# Reshaping a minibinder for a Campylobacter DUF234 protein

The target is a DUF234 domain-containing protein from Campylobacter, or possibly one domain of it. Its binding site is largely helical, with a few loops, and mixes aromatic, aliphatic and polar side chains.

Target sequence: MQDKIHFKSNFARFWFRYCEPNLDLLKEAKTDQVLDIIKNDFLLYCSLPFELASIKLLSHHLNIPSKLISSYWNKKDEIDIFIDQDGFIIVGEVKYKDRKICKNVLNILKAKCQNANIKPNLIVLFSKSGFSNELLSLKDDKILLFGLEHFKEILWNS

Starting minibinder, 83 residues: DDDDDDDDDDEFLELERREGRALAGMALSRAATSESPDEFIELLEPIVKFVSRFLSSRDRRREGRRDRAYGLFRYFKAAFDRQ

The two are predicted to dock like this:
């Protein structure tokens, strides 16, 4: 069972995911074995920090408080990013995977919006591993694509 | 004045925990936005090694708790300062 409890701090989350279950290895200074466990699990672990960093980047890009950036969910669908600024709707998805985001992710997000009766004015996509050439060649100012290179800006501001 | 501020051990530990948690949180956030898996592991290795020393240095008893918490802060900060 993956973490269903959200910890308030990254260190607490790290501690209870990797340190607490492996106290015997750590007490014996077998740190390389614990690092191998982390290596095999890091994609799952890092998806939450990546989502939080994406929200911070979007907050900076749009010049709005990050507390105004939320998610949307209903019985069928979940949308990672949802902002309603006086009727100006922004929706988005955050993908922390080893594969590029293809146009199907955009199409699925549009279908989620249609099903939820959401008419987005801006779509934002965040990807750890980049975007397909088809997505990159879309010259649509209503779609913003954020890759890893864009995150350097928020590191400068911390 | 409270010259025997053994309570300042608790205050000092809380400062170290707060600083250590903030530094660890920053490292984990940088790891998640890193372009290289090796950079991710390099950022985590100091944290794991600190926790290991924290746990294996049961010397020295409960006294070691302050030293172990302080070690987390120092070890993690040194790793950041090398960048």
């Amino acid at each position: 069972m993956q973490d269903k409890i959200h910890f308030k701090s990254n260190f607490a989350r790290f501690w209870f995911r990797y340190c607490e279950p492996n106290l015997d290895l750590l007490k014996e200074a077998k740190t390389d074995q614990v690092l191998d466990i982390i290596k095999n699990d890091f994609l799952l672990y890092c998806s939450l920090p990546f989502e939080l960093a994406s929200i911070k980047l979007l907050s900076h890009h749009l010049n709005i408080p990050s507390k105004l950036i939320s998610s949307y969910w209903n019985k069928k669908d979940e949308i990672d990013i949802f902002i309603d600024q006086d009727g100006f709707i922004i929706v988005g998805e955050v993908k922390y995977k080893d594969r590029k985001i293809c146009k199907n992710v955009l199409n699925i997000l549009k279908a989620k919006c249609q099903n939820a009766n959401i008419k987005p004015n801006l779509i934002v996509l965040f990807s750890k591993s980049g975007f397909s050439n088809e997505l990159l060649s879309l010259k649509d100012d209503k779609i913003l694509l954020f890759g890893l290179e864009h995150f350097k800006e928020i590191l400068w501001n911390s | 004045d409270d010259d025997d501020d053994d309570d300042d051990d608790d205050e000092f530990l809380e400062l170290e925990r707060r600083e250590g948690r903030a530094l660890a949180g920053m490292a984990l956030s940088r790891a998640a936005t890193s372009e290289s898996p090796d950079e991710f592991i390099e950022l985590l290795e100091p944290i794991v090694k600190f926790v290991s020393r924290f746990l294996s240095s049961r010397d020295r008893r409960r006294e070691g708790r302050r030293d172990r918490a302080y070690g987390l802060f120092r070890y993690f900060k040194a790793a950041f300062d090398r960048q």

Every structure and binding outcome here is computed, not measured. Each step modifies the parent sequence, the best design so far, and its replacements carry forward only if the prediction improves. Target residues are always introduced as such; all others belong to the binder.

## Step 1: S34W/V48W

Q: Loop residue Ser34 grazes target Leu148, while Val48 in helix 2 rests against target Phe14, Thr31, Val34 and Leu35. Does S34W/V48W retain less predicted affinity than the parent sequence?

A: Yes, it retains less, and no reliable binding pose emerges. Tryptophan may overcrowd position 48, though either replacement could be responsible.

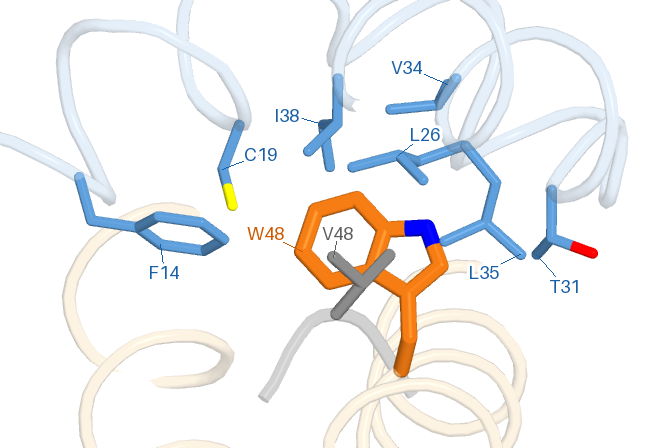
V48W, with the old side chain gray, the new one orange, and target residues including Phe14, Val34 and Leu35 blue. The close-ups each come from a single predicted structure, whose polar contacts are dashed; the text counts only contacts that most of the models share.

## Step 2: V48N/L55A

Q: Beyond Val48 in helix 2, Leu55 touches target Leu23, Leu26 and Lys27. Would ordering V48N/L55A give me a better binder?

A: No, a worse one is predicted, with uncertain placement. Both replacements probably sacrifice hydrophobic contact.

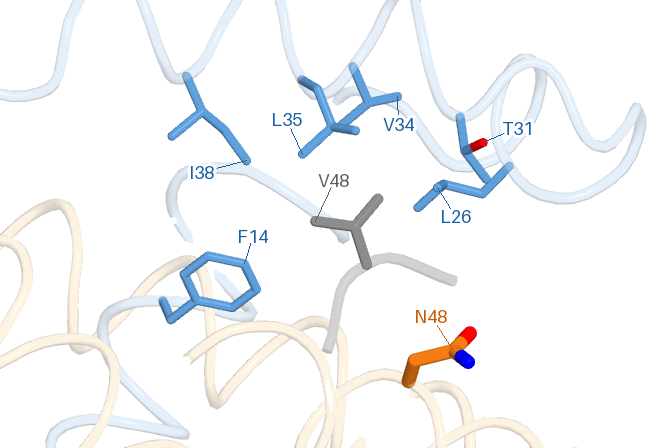
V48N amid target Phe14, Thr31, Val34 and Leu35.

## Step 3: A31R/V48I

Q: Ala31 in helix 1 brushes target Tyr96, and Val48 occupies its largely nonpolar patch. Is A31R/V48I bad news for binding?

A: Yes, predicted binding suffers, and the pose is again unresolved. Even isoleucine may be too large at 48, but the arginine could equally be the cause.

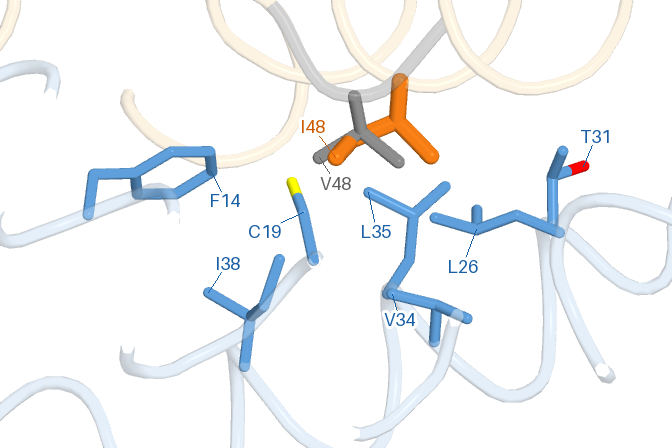
V48I beside target Phe14, Val34 and Leu35.

## Step 4: S52Y

Q: Ser52 in helix 2 touches target Leu26 and hydrogen-bonds to its backbone. Claim: S52Y binds better than the parent sequence. Agree or disagree?

A: Disagree; the prediction is about equal. Tyrosine loses that bond and meets target Ala29 and Thr31. The binder shifts, perhaps balancing lost contacts with new ones.

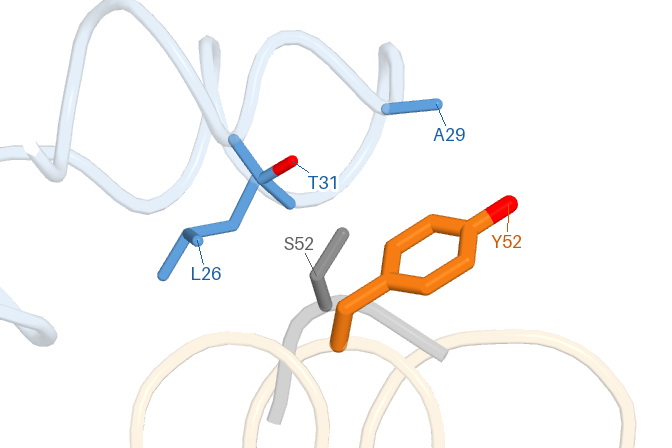
S52Y with target Leu26, Ala29 and Thr31.

## Step 5: R30Y/F40W

Q: Arg30 in helix 1 has no consistent target partner; Phe40 in helix 2 contacts target Ile38, Phe42 and Cys46. Would R30Y/F40W make binding worse or better?

A: Neither, as modelled. Tyr30 remains unengaged, and Trp40 lies against target Lys39 and Phe42. A shift in pose seems to accommodate the larger ring without benefit.

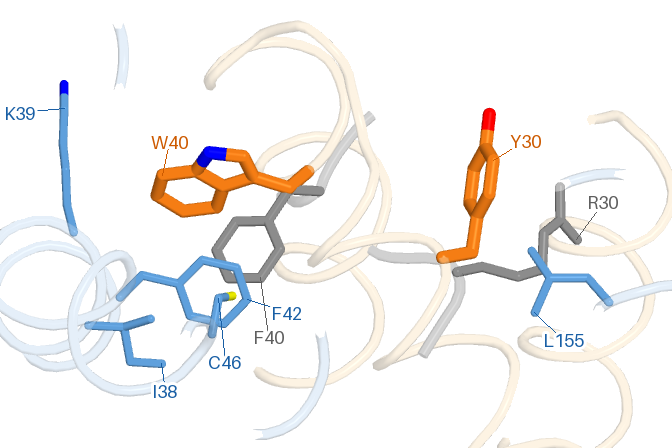
R30Y/F40W with target Ile38, Lys39, Phe42 and Cys46.

## Step 6: T33F

Q: Thr33 in helix 1 touches target Phe151. Does T33F retain less affinity than the parent sequence?

A: No, it is predicted to hold far more, and T33F carries forward. Phenylalanine reaches target Phe50, Ala53, Leu148, Phe151 and Leu155. Its ring likely fills a hydrophobic pocket that small, polar threonine leaves mostly empty.

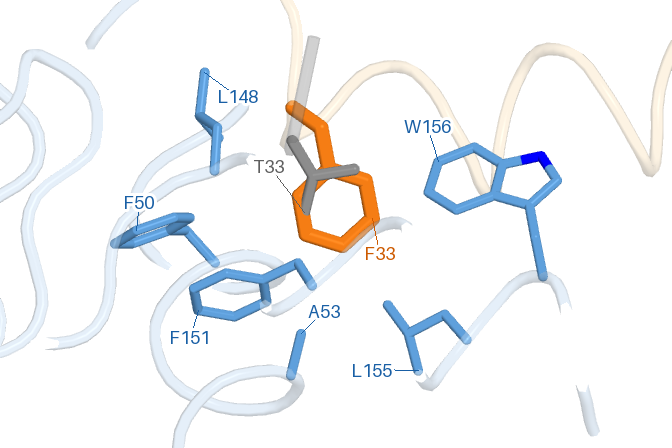
T33F among target Phe50, Ala53, Leu148, Phe151 and Leu155.

## Step 7: L72M/F73L

Q: In helix 3, Leu72 currently lacks a steady partner, while Phe73 meets target Phe11, Trp15 and Phe16. Would ordering L72M/F73L give me a better binder?

A: No, an equivalent one is expected. Neither new side chain holds a contact, suggesting that Phe73's aromatic packing is dispensable here.

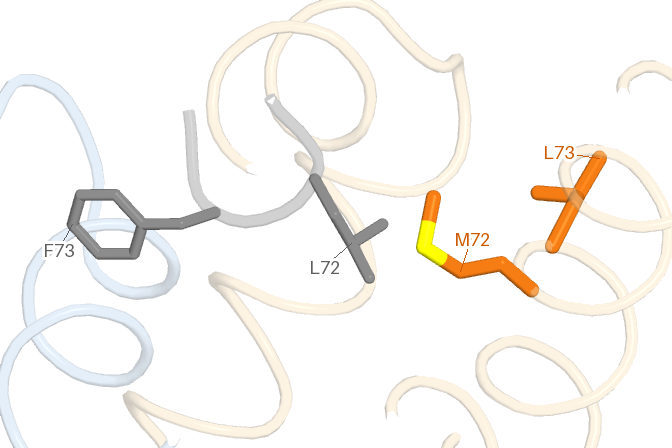
L72M/F73L, with no target residue close enough to draw.

## Step 8: M26R/F76M

Q: Met26 in helix 1 makes no lasting target contact; Phe76 in helix 3 leans on target Phe11. Is M26R/F76M bad news?

A: No, good news: predicted binding rises, and both replacements stay. Met76 still touches target Phe11, now joined by binder Lys77. Flexible methionine may let the helix settle, but Arg26 could contribute despite having no steady partner.

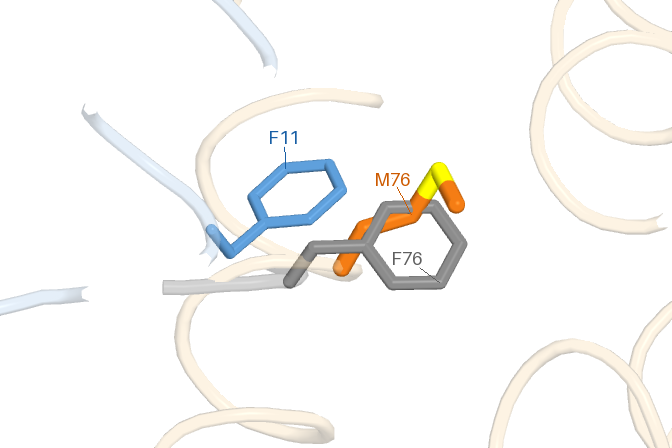
F76M beside target Phe11.

## Step 9: S52H/A69L

Q: Ser52 bonds to target Leu26, and Ala69 in helix 3 touches target Leu23. Claim: S52H/A69L binds better. Agree or disagree?

A: Disagree; modelled binding is worse. Histidine keeps the backbone bond and reaches target Ala29 and Thr31, while Leu69 loses alanine's contact. Extra bulk at either position may disturb the fit.

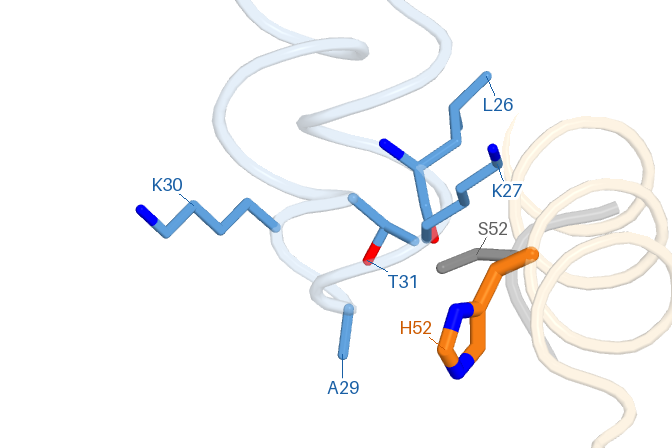
S52H near target Leu26, Ala29 and Thr31.

## Step 10: S52Y

Q: Ser52 retains its bond to target Leu26 in a parent sequence now carrying M26R/T33F/F76M. Would S52Y make this binder worse or better?

A: Worse, by prediction. Tyrosine touches target Leu26, Ala29 and Thr31 without the hydrogen bond. Unlike in step 4, the binder does not shift, which may leave that loss uncompensated.

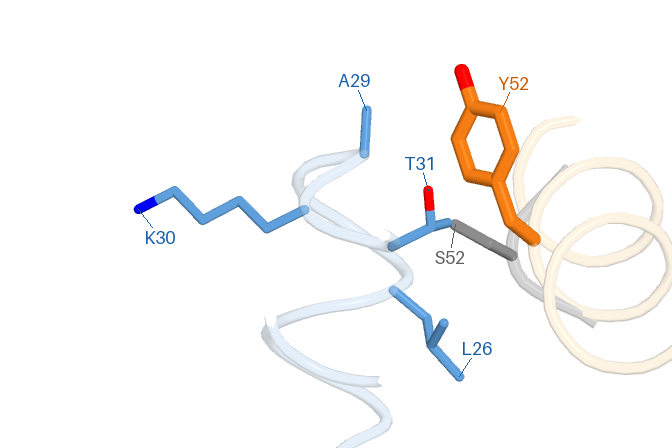
S52Y alongside target Leu26, Ala29, Lys30 and Thr31.

## Step 11: L28A/K49R

Q: Leu28 in helix 1 sits against target Asn10, Phe11 and Phe14; Lys49 in helix 2 skims target Thr31. Does L28A/K49R retain less affinity?

A: Yes, computed affinity falls. Arg49 gains a hydrogen bond to target Thr31 and a salt bridge to target Asp32, but Ala28 only grazes target Asn10. Lost hydrophobic packing probably outweighs the polar gains.

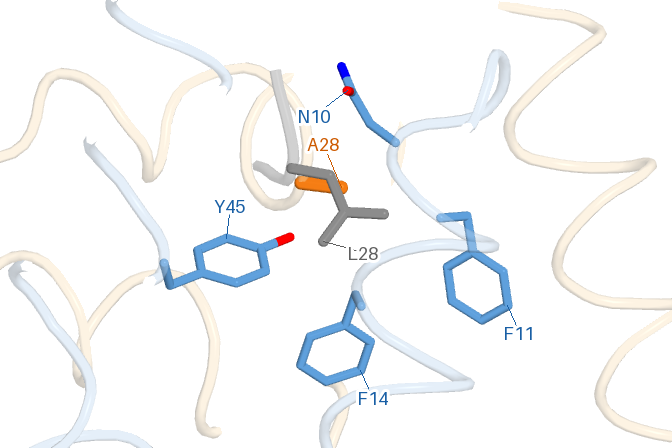
L28A with target Asn10, Phe11, Phe14 and Tyr45.

## Step 12: A22Q

Q: Ala22 in helix 1 has no regular target contact. Would ordering A22Q give me a better binder?

A: No, the prediction is equivalent, probably because glutamine finds no partner either.

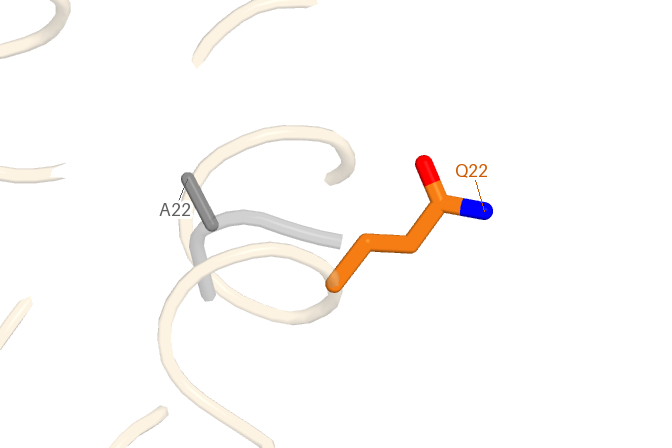
A22Q, with no target residue within drawing range.

## Step 13: R82M

Q: Arg82 in helix 3 makes no stable contact with the target. Is R82M bad news?

A: No, it is neutral news for predicted binding. Methionine also stays unengaged, so this position seems peripheral.

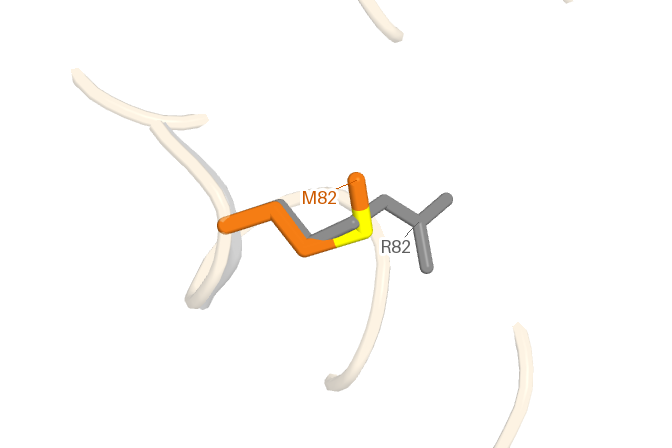
R82M, with no target residue near enough to show.

## Step 14: L28R/A69L

Q: Leu28 contacts target Asn10, Phe11 and Phe14, and Ala69 meets target Leu23. Claim: L28R/A69L binds better. Agree or disagree?

A: Disagree; predicted binding is far worse, with no dependable pose. Burying a charge among aromatic rings is a likely cost, although A69L, also present in step 9, may share the blame.

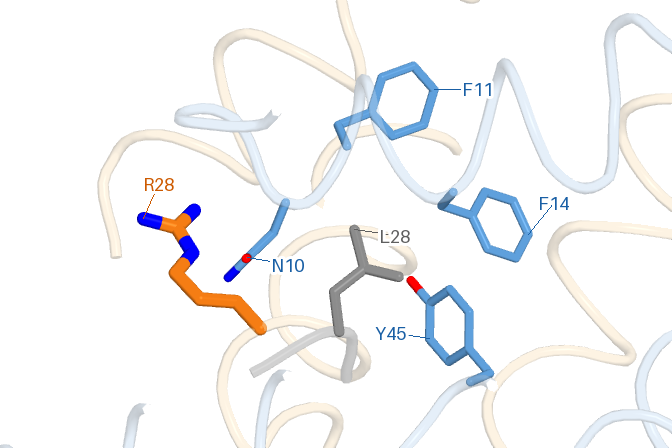
L28R beside target Asn10, Phe11, Phe14 and Tyr45.

## Step 15: A32I/F40Q

Q: Ala32 in helix 1 touches target Pro49, and its backbone hydrogen-bonds to target Tyr96. Phe40 contacts target Ile38, Phe42, Tyr45 and Cys46. Would A32I/F40Q make binding worse or better?

A: Better, as modelled, and both join the parent sequence. Ile32 keeps alanine's interactions and adds target Tyr45 and Cys46. Gln40 touches target Phe42 and hydrogen-bonds to target Tyr96. Isoleucine may take over the ring's packing while glutamine satisfies a polar group, but neither is tested alone.

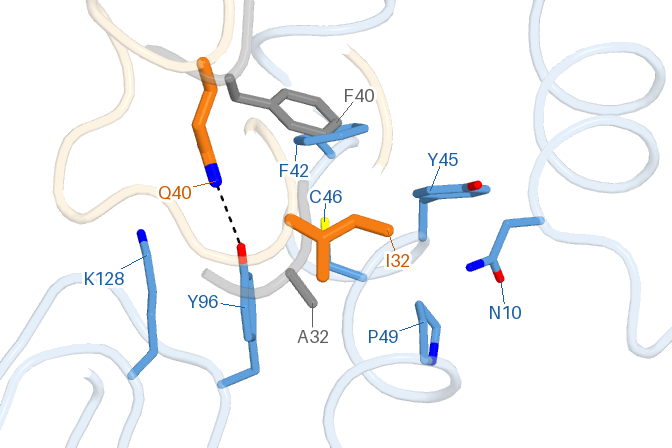
A32I/F40Q with target Phe42, Tyr45, Cys46, Pro49 and Tyr96.

## Step 16: S52Y/Q83N

Q: Ser52 still bonds to target Leu26, while terminal Gln83 lacks a steady partner. Does S52Y/Q83N retain less affinity?

A: Yes, far less is predicted. Tyr52 touches target Leu26 and Ala29 without the bond, and Asn83 stays unengaged. The binder shifts, separating Ile32 from target Tyr45. Given step 10, tyrosine is the likelier cause.

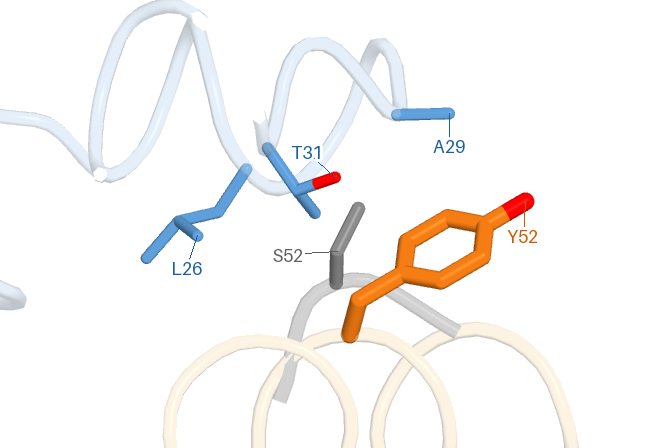
S52Y next to target Leu26, Ala29 and Thr31.

## The resulting design

The overall best design comes from step 15. It carries M26R/A32I/T33F/F40Q/F76M and is predicted to bind far better than the start, with a confidently modelled interface.

Final sequence: DDDDDDDDDDEFLELERREGRALAGRALSRAIFSESPDEQIELLEPIVKFVSRFLSSRDRRREGRRDRAYGLFRYMKAAFDRQ

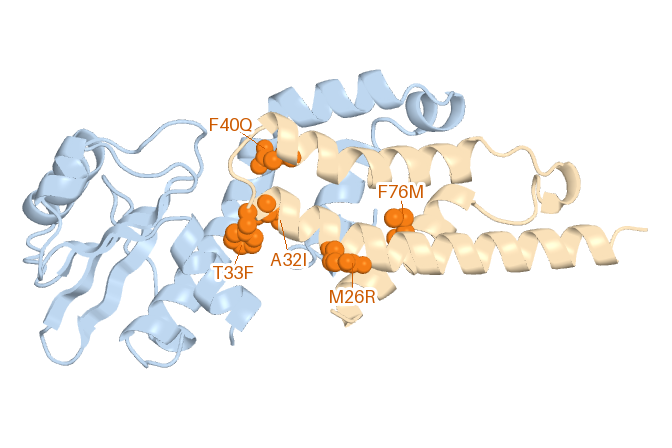
The final complex, with the target pale blue, the binder pale orange, and side chains that differ from the start as orange spheres.

## What this target wants

The predictions favor hydrophobic anchors on binder helix 1. The clearest is phenylalanine at 33, in the pocket around target Phe50 and Phe151. Leucine at 28 also appears valuable against target Phe14. Isoleucine at 32 is favored together with a hydrogen-bonding glutamine at 40.

Along helix 2, they favor keeping compact, nonpolar Val48 and small Ser52, bonded to the backbone of target Leu26. Helix 3 covers target Phe11, where Met76 is favored in combination with Arg26.

The predictions argue against tyrosine at 52, which is neutral at best. They also caution against shrinking or charging Leu28, enlarging Ala69, and making Val48 bulkier or polar, although each of those replacements is seen only alongside another.